# Recognizing a response regulator-like protein with a minibinder

A binder for this site had to accommodate opposing kinds of chemistry. The target, a putative two-component response regulator-like protein from Actinomycetes, presented basic residues beside acidic ones, with nonpolar side chains and exposed backbone among them. Covering such a surface displaces water, and buried polar groups need new partners. All structures and effects described here were computed rather than measured.

Target sequence: MDVAVLESLEVLRCGLETMLRRLEWISTLECHRNVEELFGALRARGGGWAADVVIVSCCAPDEIADDLRLTFPTSRILELVTRADPEHLAMAARTHADGYLMVHDITEATLDSTLRALIRGEMPMPAPVANYLLDRARSGDVPRSRHQPYFSPRERDVIALLLEGLSNRQIADKVGISLHSAKRHVSSVLNKVNSPSRAHFVAQMLRDDTVPAQRR

Starting binder: PSFVEAVLAYAEAVFDDMNADESGEEVEEARRLFLLFAREALERNRPAYEELVRRAPDPELMRLRIANSLYIQFLRLFPDNDADEVHAYVAN

Modelled complex:
Amino acid sequence: MDVAVLESLEVLRCGLETMLRRLEWISTLECHRNVEELFGALRARGGGWAADVVIVSCCAPDEIADDLRLTFPTSRILELVTRADPEHLAMAARTHADGYLMVHDITEATLDSTLRALIRGEMPMPAPVANYLLDRARSGDVPRSRHQPYFSPRERDVIALLLEGLSNRQIADKVGISLHSAKRHVSSVLNKVNSPSRAHFVAQMLRDDTVPAQRR
Amino acid sequence: PSFVEAVLAYAEAVFDDMNADESGEEVEEARRLFLLFAREALERNRPAYEELVRRAPDPELMRLRIANSLYIQFLRLFPDNDADEVHAYVAN
């Protein structure tokens, strides 16, 4: 079993690494602060590697999870939840992870059992997260429509420039990013709307008149 | 066509769309390097990719999503389109 950990807090990242290395059934373990460091390590090892499970901290976990789904569609996502307050639980709900574990519950034994549950196709869920989701369902909260994907502020900027007919080079210059980063964001947008091409995306957006306007 | 060849057809189309406004030897080399990477990545994790497609309500859409993910991986792993790095990956 191959595992990656993305955790910016060094103490937690080191603690997770120590406990996970004791689990004999873990073949490969990559522990890094963020996605960019993970890819840096993968480059140094001579290229691509897909984890069976990626463990993500609560620091912007919905954005990280979205990136991981686009990049590694074969990986399961385990979110670590630092606090049981409404703000952190709302963030956990937005992540749509394959499983959850409270940071204060982390031990070698709970990591082992949680990872085994994920591989069996189960969804590990601590009581605070489960209770939040149940309360949300009882109150009649409507989940975000699956026909309208969430776009980050950066992605909305890229969409606007795509609709203006700008090339990837022009998008890079306007946004102030590299050409490679512009291509990555454009690919991300097209993938989120299941569009096979830029031309198809533009035609679809103009026909449907459903250009995302959810900037906040 | 084989599973790998079917996904590579989508990968080629994804690359060509993303690079449609570029031309020359540099972009043709990047295209070859990307398809070389994509083939190896698919072969190394073939059972997992095949399962994704098998379970999908729309297998062709899932092949497109896999092709897009391979392009994003390529951009992140080889930001300079370095042929030696791609060949080292394939040889490893």

The 92-residue binder met the target mainly through its third helix, flanked by contacts from the other helices and loops. Each trial made replacements in the reference, the best design up to that point, and they were carried forward only if the prediction improved.

## Trial 1: A48P, S69G and R76V

These replacements presumably made the binder inferior to the reference in predicted binding. In helix 3, R76 had formed salt bridges with target E36 and D67, whereas valine only rested against target F39. G69 lost serine's contact with target P73. Proline and glycine also tend to destabilize helices, so several causes were possible.

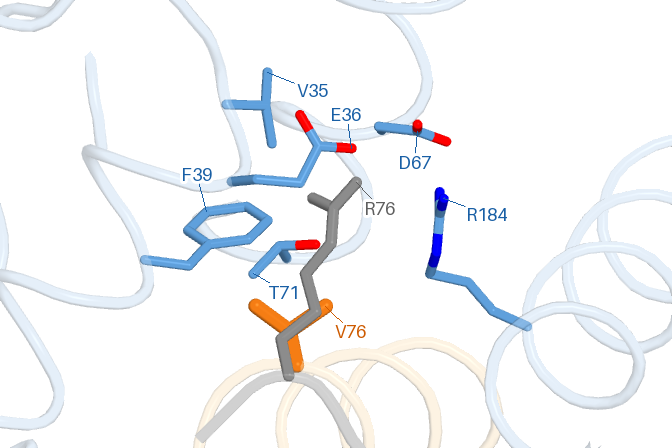
R76V near target E36, F39, D67 and R184, with the old side chain gray, the new one orange and target residues blue. Each close-up shows one of several predicted models, with close polar atoms joined by dashes; only those that persist from model to model count as bonds in the text.

## Trial 2: M18I and L75S

This pair probably improved binding, according to the prediction, and was carried forward. In helix 1, I18 kept a backbone hydrogen bond to target N168 and lay against K183 and S187 instead of V186. Binder L75 had sat among target H180, K183 and R184; serine hydrogen-bonded to H180. A small hydroxyl may have suited those polar surroundings, although either replacement could have supplied the gain.

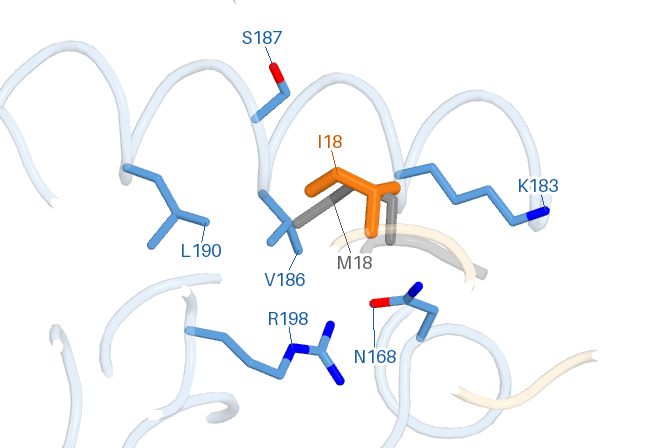
M18I beside target N168, K183, V186 and S187.

## Trial 3: L61R and S75E

The modelled interface was plausibly about as stable as before, and the reference stood. R61, in helix 3, touched target N194 just as leucine had. E75 kept a hydrogen bond to target H180 but lost the one involving backbone. Despite its basic neighbors, the glutamate formed no salt bridge.

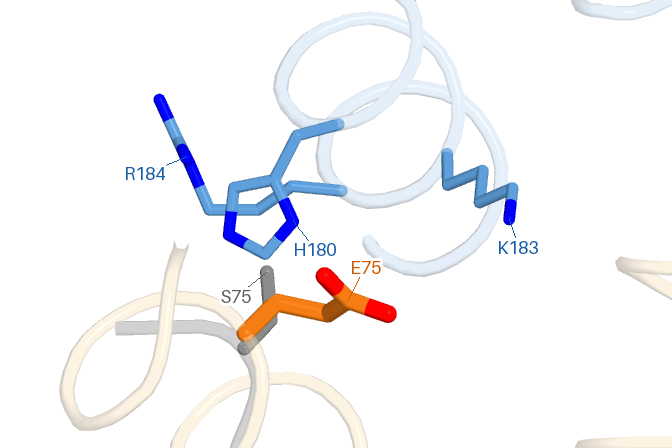
S75E among target H180, K183 and R184.

## Trial 4: N68Q and Y71L

These two helix 3 replacements were predicted to leave the binder inferior to the reference. Q68 exchanged a hydrogen bond to target S187 for bonds to N191 and the S195 backbone. Binder Y71 had covered target K183 and S187, but leucine only grazed S187. Losing the broad ring may have outweighed the new bonds.

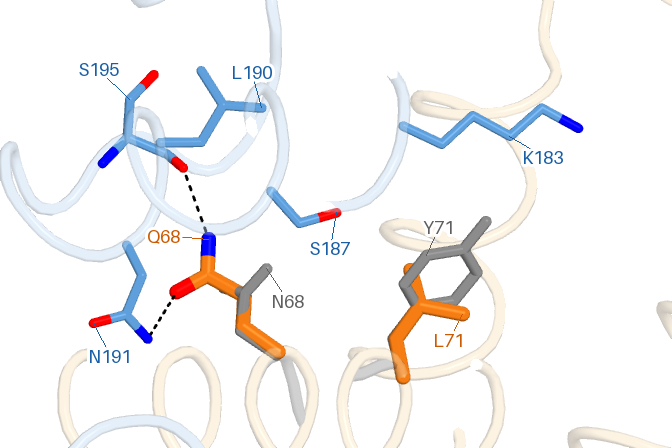
N68Q and Y71L near target K183, S187, N191 and S195.

## Trial 5: L52Q, L61R and N68R

Together these probably improved predicted binding, giving a new reference. R68 stretched along target S187, L190 and N191 and hydrogen-bonded to the S195 backbone. Arginine can serve both purposes, with a hydrocarbon stem for packing and a tip that donates hydrogen bonds. R61 still touched target N194.

In helix 2, Q52 lay against target R69 and L70, where leucine had met P73 and T74. Binder N45 and A48 moved onto target P73, and binder Y49 bonded to the L70 backbone. The gain could not be assigned to one replacement.

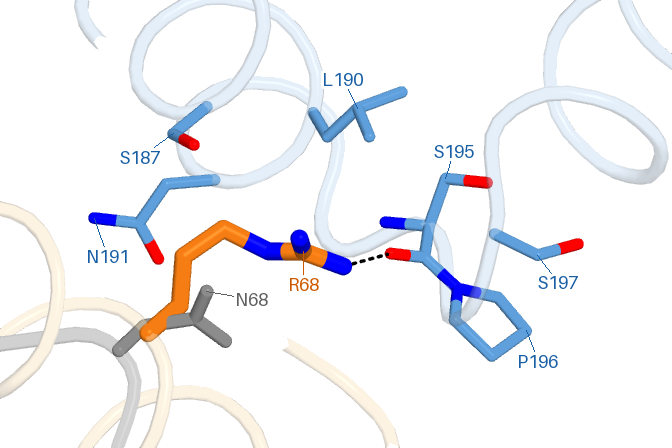
N68R along target S187, L190, N191 and S195.

## Trial 6: A41F and S75E

The computed interface was plausibly less stable after these replacements. F41, in helix 2, reached target P73, where alanine had made no lasting contact. However, E75 lacked serine's hydrogen bond to target R184, and binder Q52, M62 and Q73 lost contacts with target L70. The added ring apparently did not compensate.

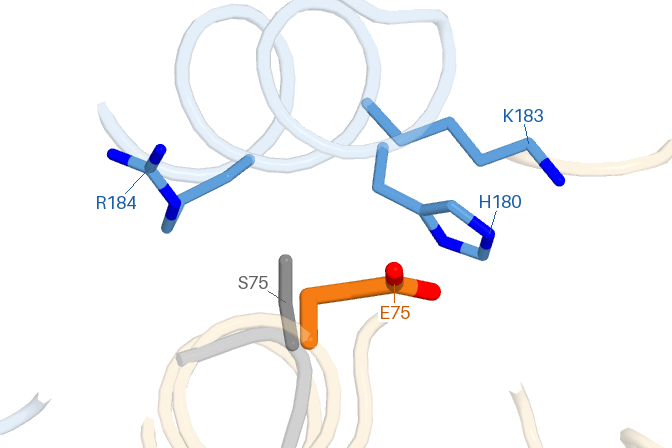
S75E beside target H180, K183 and R184.

## Trial 7: S75E, L77V and P79W

In predicted binding, this variant was presumably inferior to the reference. E75 again lacked the hydrogen bond to target R184. The shorter V77, in helix 3, kept target F39 and gained R43 but no longer reached L42. In the following loop, W79 retained target H180 while giving up proline's contact with R43.

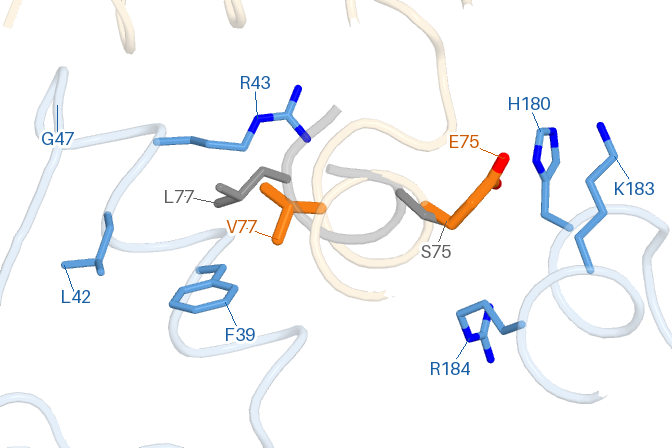
L77V and S75E with target F39, L42, R43, H180 and R184.

## Trial 8: Y49T, R61K and E85M

These replacements probably impaired binding, and the predicted loss was large. Binder Y49 had spanned target L70 and P73 and bonded to the L70 backbone; threonine touched only T74. K61 scarcely reached target N194, and M85, in helix 4, could not reproduce glutamate's salt bridge with target R43. Three separate attachments had thus weakened at once.

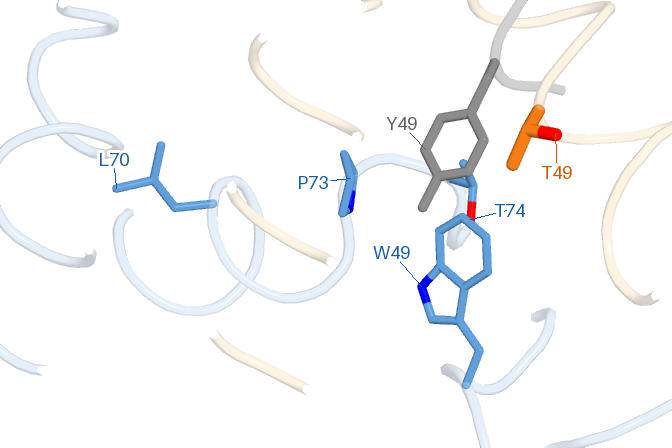
Y49T near target L70, P73 and T74.

## Trial 9: E22D, R68M and D80R

The modelled interface was plausibly far less stable. M68 still lay against target L190 and N191 but had no polar tip for the S195 backbone. R80 lost aspartate's salt bridge with target R43 and made no steady contact, as might be expected of like charges. D22, in the first loop, paired with target R169 as well as K183, evidently too little to offset the losses.

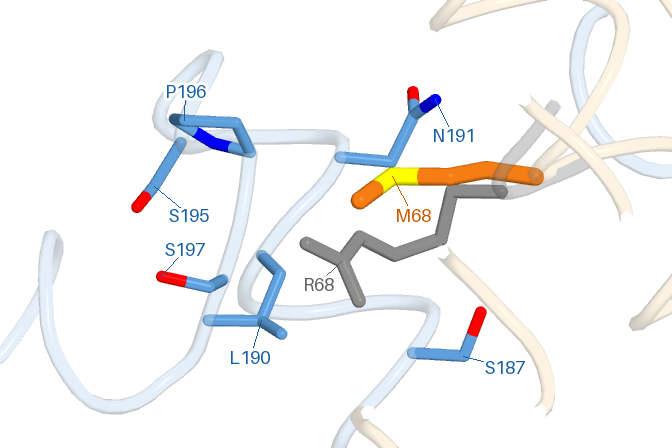
R68M alongside target L190, N191 and S195.

## Trial 10: N19A, I66W and R68I

This combination was predicted to make the binder far inferior to the reference. No reliable bound arrangement emerged, so the new contacts were unknown. Previously, binder N19 had hydrogen-bonded to target K183, I66 had rested on target L70, and R68 had reached the target's S195 backbone. Lost hydrogen-bonding groups and a bulky tryptophan were both possible causes.

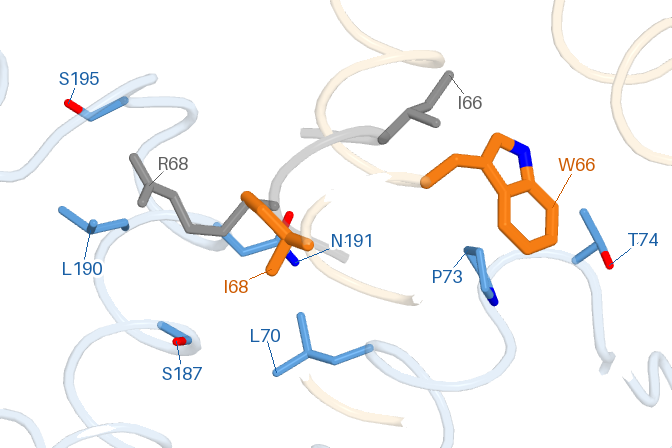
R68I and I66W with target L70, P73, L190, N191 and S195.

## Trial 11: E22L, Q52H and I66L

By prediction, these probably impaired binding severely. L22 could not maintain the salt bridge with target K183. H52 left target R69 and L70 for T74 and the P73 backbone, while L66 lost isoleucine's contact with target L70. Both charge pairing and coverage of L70 may therefore have mattered.

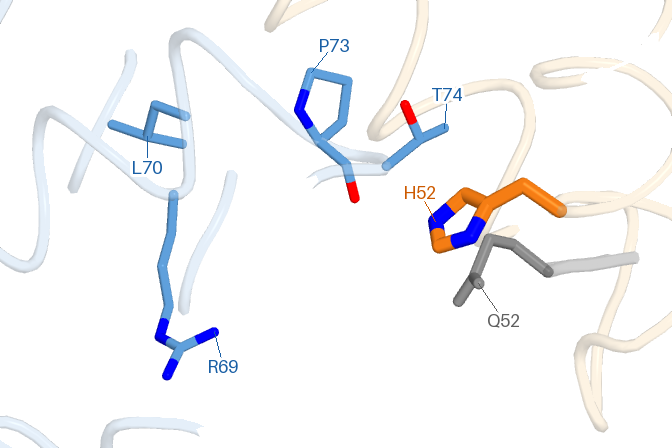
Q52H near target R69, L70, P73 and T74.

## Trial 12: R44M, L77I and Y89M

The computed interface was plausibly much less stable than before. I77, like valine earlier, kept target F39 but missed L42, suggesting that leucine's branching farther from the backbone gave useful reach. M89, in helix 4, met target R43 instead of G47, and position 44 remained marginal. Binder S75 also lost hydrogen bonds to target H180 and R184.

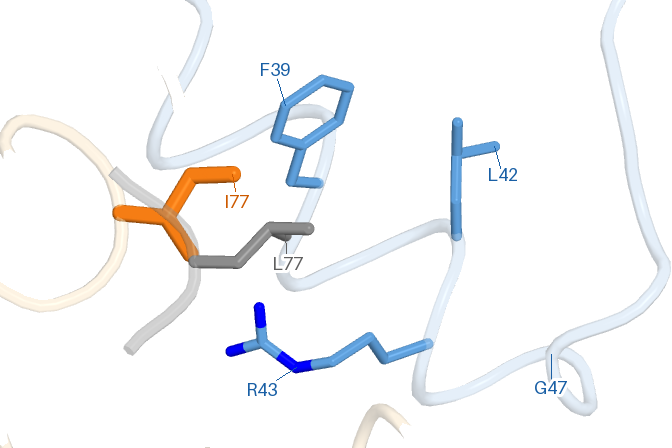
L77I beside target F39, L42 and R43.

## Trial 13: I72T, Q73T and E85W

These presumably left the binder far inferior in predicted binding. Binder I72 had nestled against target R184, S187 and S188, but threonine kept only R184. T73 retained target F39 while losing T71 and the bond to the L70 backbone. W85 touched target R43 without a salt bridge. The smaller threonines may have left the center of the interface underfilled.

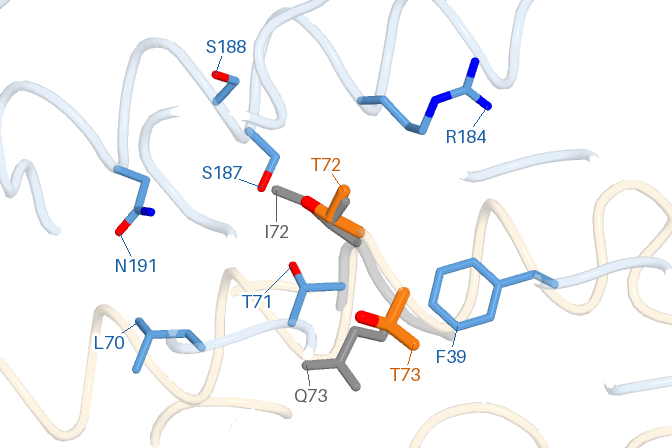
I72T and Q73T among target F39, L70, T71, R184, S187 and S188.

## Trial 14: I18V, D21N and Y89I

This set probably impaired binding, by a wide predicted margin. V18, one carbon shorter than isoleucine, kept target N168 and K183 but lost V186 and S187. Binder position 21 went from faint contact to no steady contact, and I89 lacked tyrosine's contact with target G47. Reduced packing at both ends of the binder was a possible explanation.

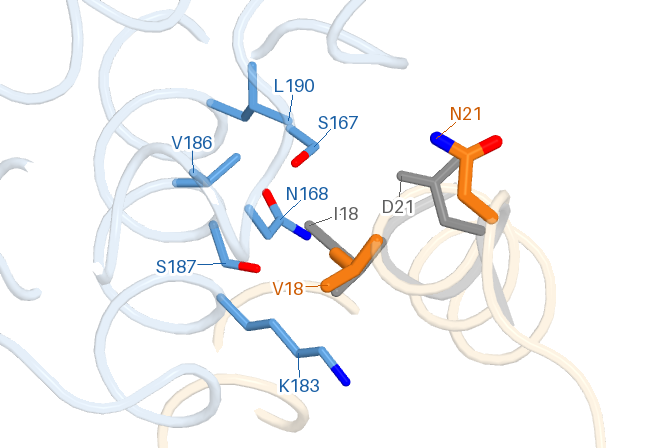
I18V and D21N near target S167, N168, K183, V186 and S187.

## Trial 15: R61Q and R65N

The modelled interface was plausibly far less stable. Q61 preserved contact with target N194. In helix 3, R65 had paired with target D67 and lain against L70 and N194, whereas the short, neutral asparagine only brushed N191 and N194. Helix 2 also lost contacts with target P73. The contacts suggested R65N as the costlier change, though it was not tested alone.

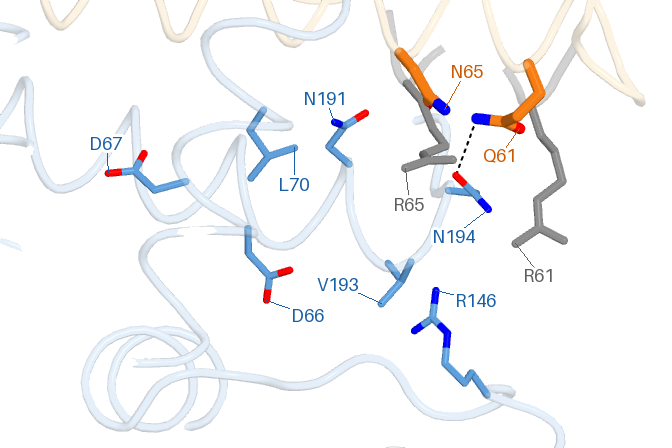
R65N and R61Q near target D67, L70, N191 and N194.

## Trial 16: R61N and I72Y

The resulting binder was predicted to be far inferior to the reference. N61 hardly reached target N194. Y72 left target S187 and S188 for L70 and T71, hydrogen-bonding to D67, and the binder shifted on the target. Taken with the threonine variant, this suggested that position 72 needed a nonpolar side chain of intermediate size.

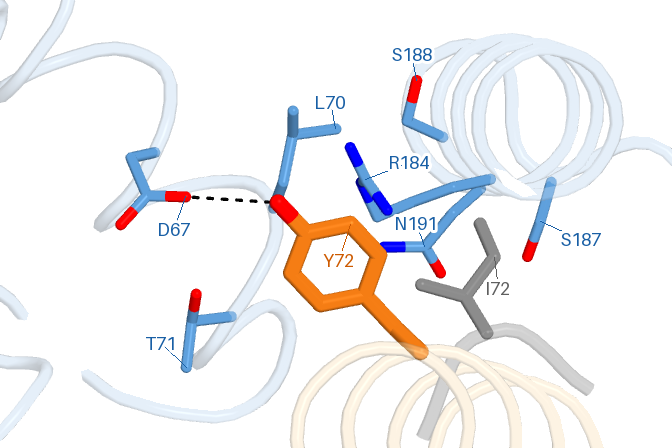
I72Y among target D67, L70, T71, R184, S187 and S188.

## Trial 17: A41F, A56S and R76Y

These probably improved binding in the prediction and were carried forward. Binder R76 had paired with target E36 but lay close to the like-charged R184. Tyrosine preserved the packing against target V35, E36, F39 and R184 and hydrogen-bonded to E63 and R184. Its neutral hydroxyl, able to donate and accept, may have suited this mixed-charge pocket. F41 again reached target P73, while S56, in a loop, made no steady contact. The individual contributions remained unresolved.

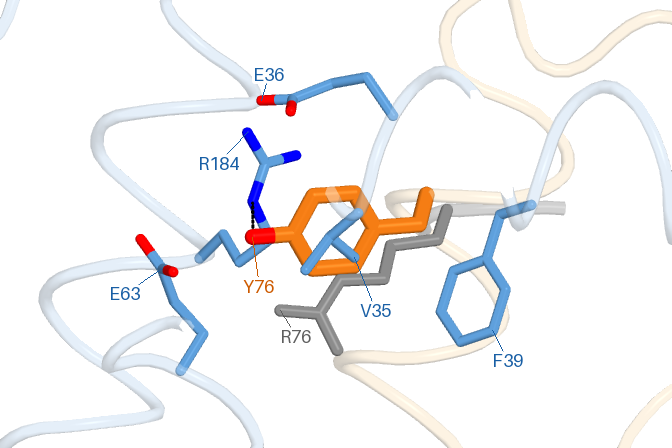
R76Y among target V35, E36, F39, E63 and R184.

## Trial 18: S75L and Y76L

The computed interface was plausibly less stable, and the reference was retained. L75 rested against target H180, K183 and R184 but lost serine's hydrogen bond to R184. L76 lost contact with target V35 and both of tyrosine's hydrogen bonds. Nonpolar packing alone seemed insufficient here.

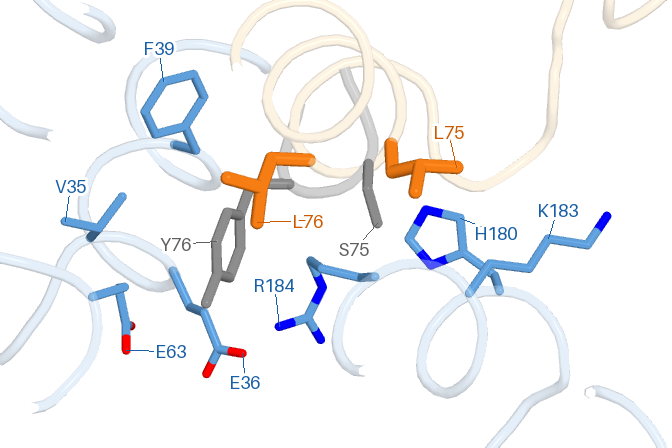
Y76L and S75L with target V35, F39, E63, H180 and R184.

## The final design

The best design came from trial 17 and carried M18I, A41F, L52Q, A56S, L61R, N68R, L75S and R76Y. It was predicted to bind far better than the start, with a confidently modelled interface.

Final binder: PSFVEAVLAYAEAVFDDINADESGEEVEEARRLFLLFAREFLERNRPAYEEQVRRSPDPERMRLRIARSLYIQFSYLFPDNDADEVHAYVAN

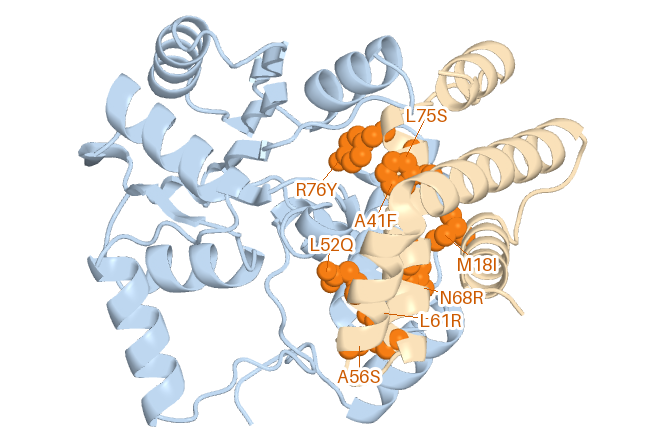
The final complex, with the target pale blue, the binder pale orange and side chains that differ from the start as orange spheres.

## What the target wanted from a binder

The predictions favored a third helix that combined packing with well-placed polar groups. Binder R65 paired with target D67, and R68 reached the target backbone at S195 and P196. Binder Y71 and I72 covered the target helix around S187, S75 and Y76 hydrogen-bonded to target R184, and L77 spanned target F39 and L42.

Around this core, the favored binder placed I18 against target V186, an acid at position 22 beside target K183, and Y49, Q52 and I66 against target L70. Binder Y89 met the target loop at G47.

The predictions disfavored nonpolar residues at binder position 68, smaller or aromatic ones at 72, and valine or leucine at 76. Glutamate at 75 brought no evident benefit, and variants that removed salt bridges to target R43, D67 or K183 generally fared worse. Because replacements were always made in groups, these preferences remained inferences.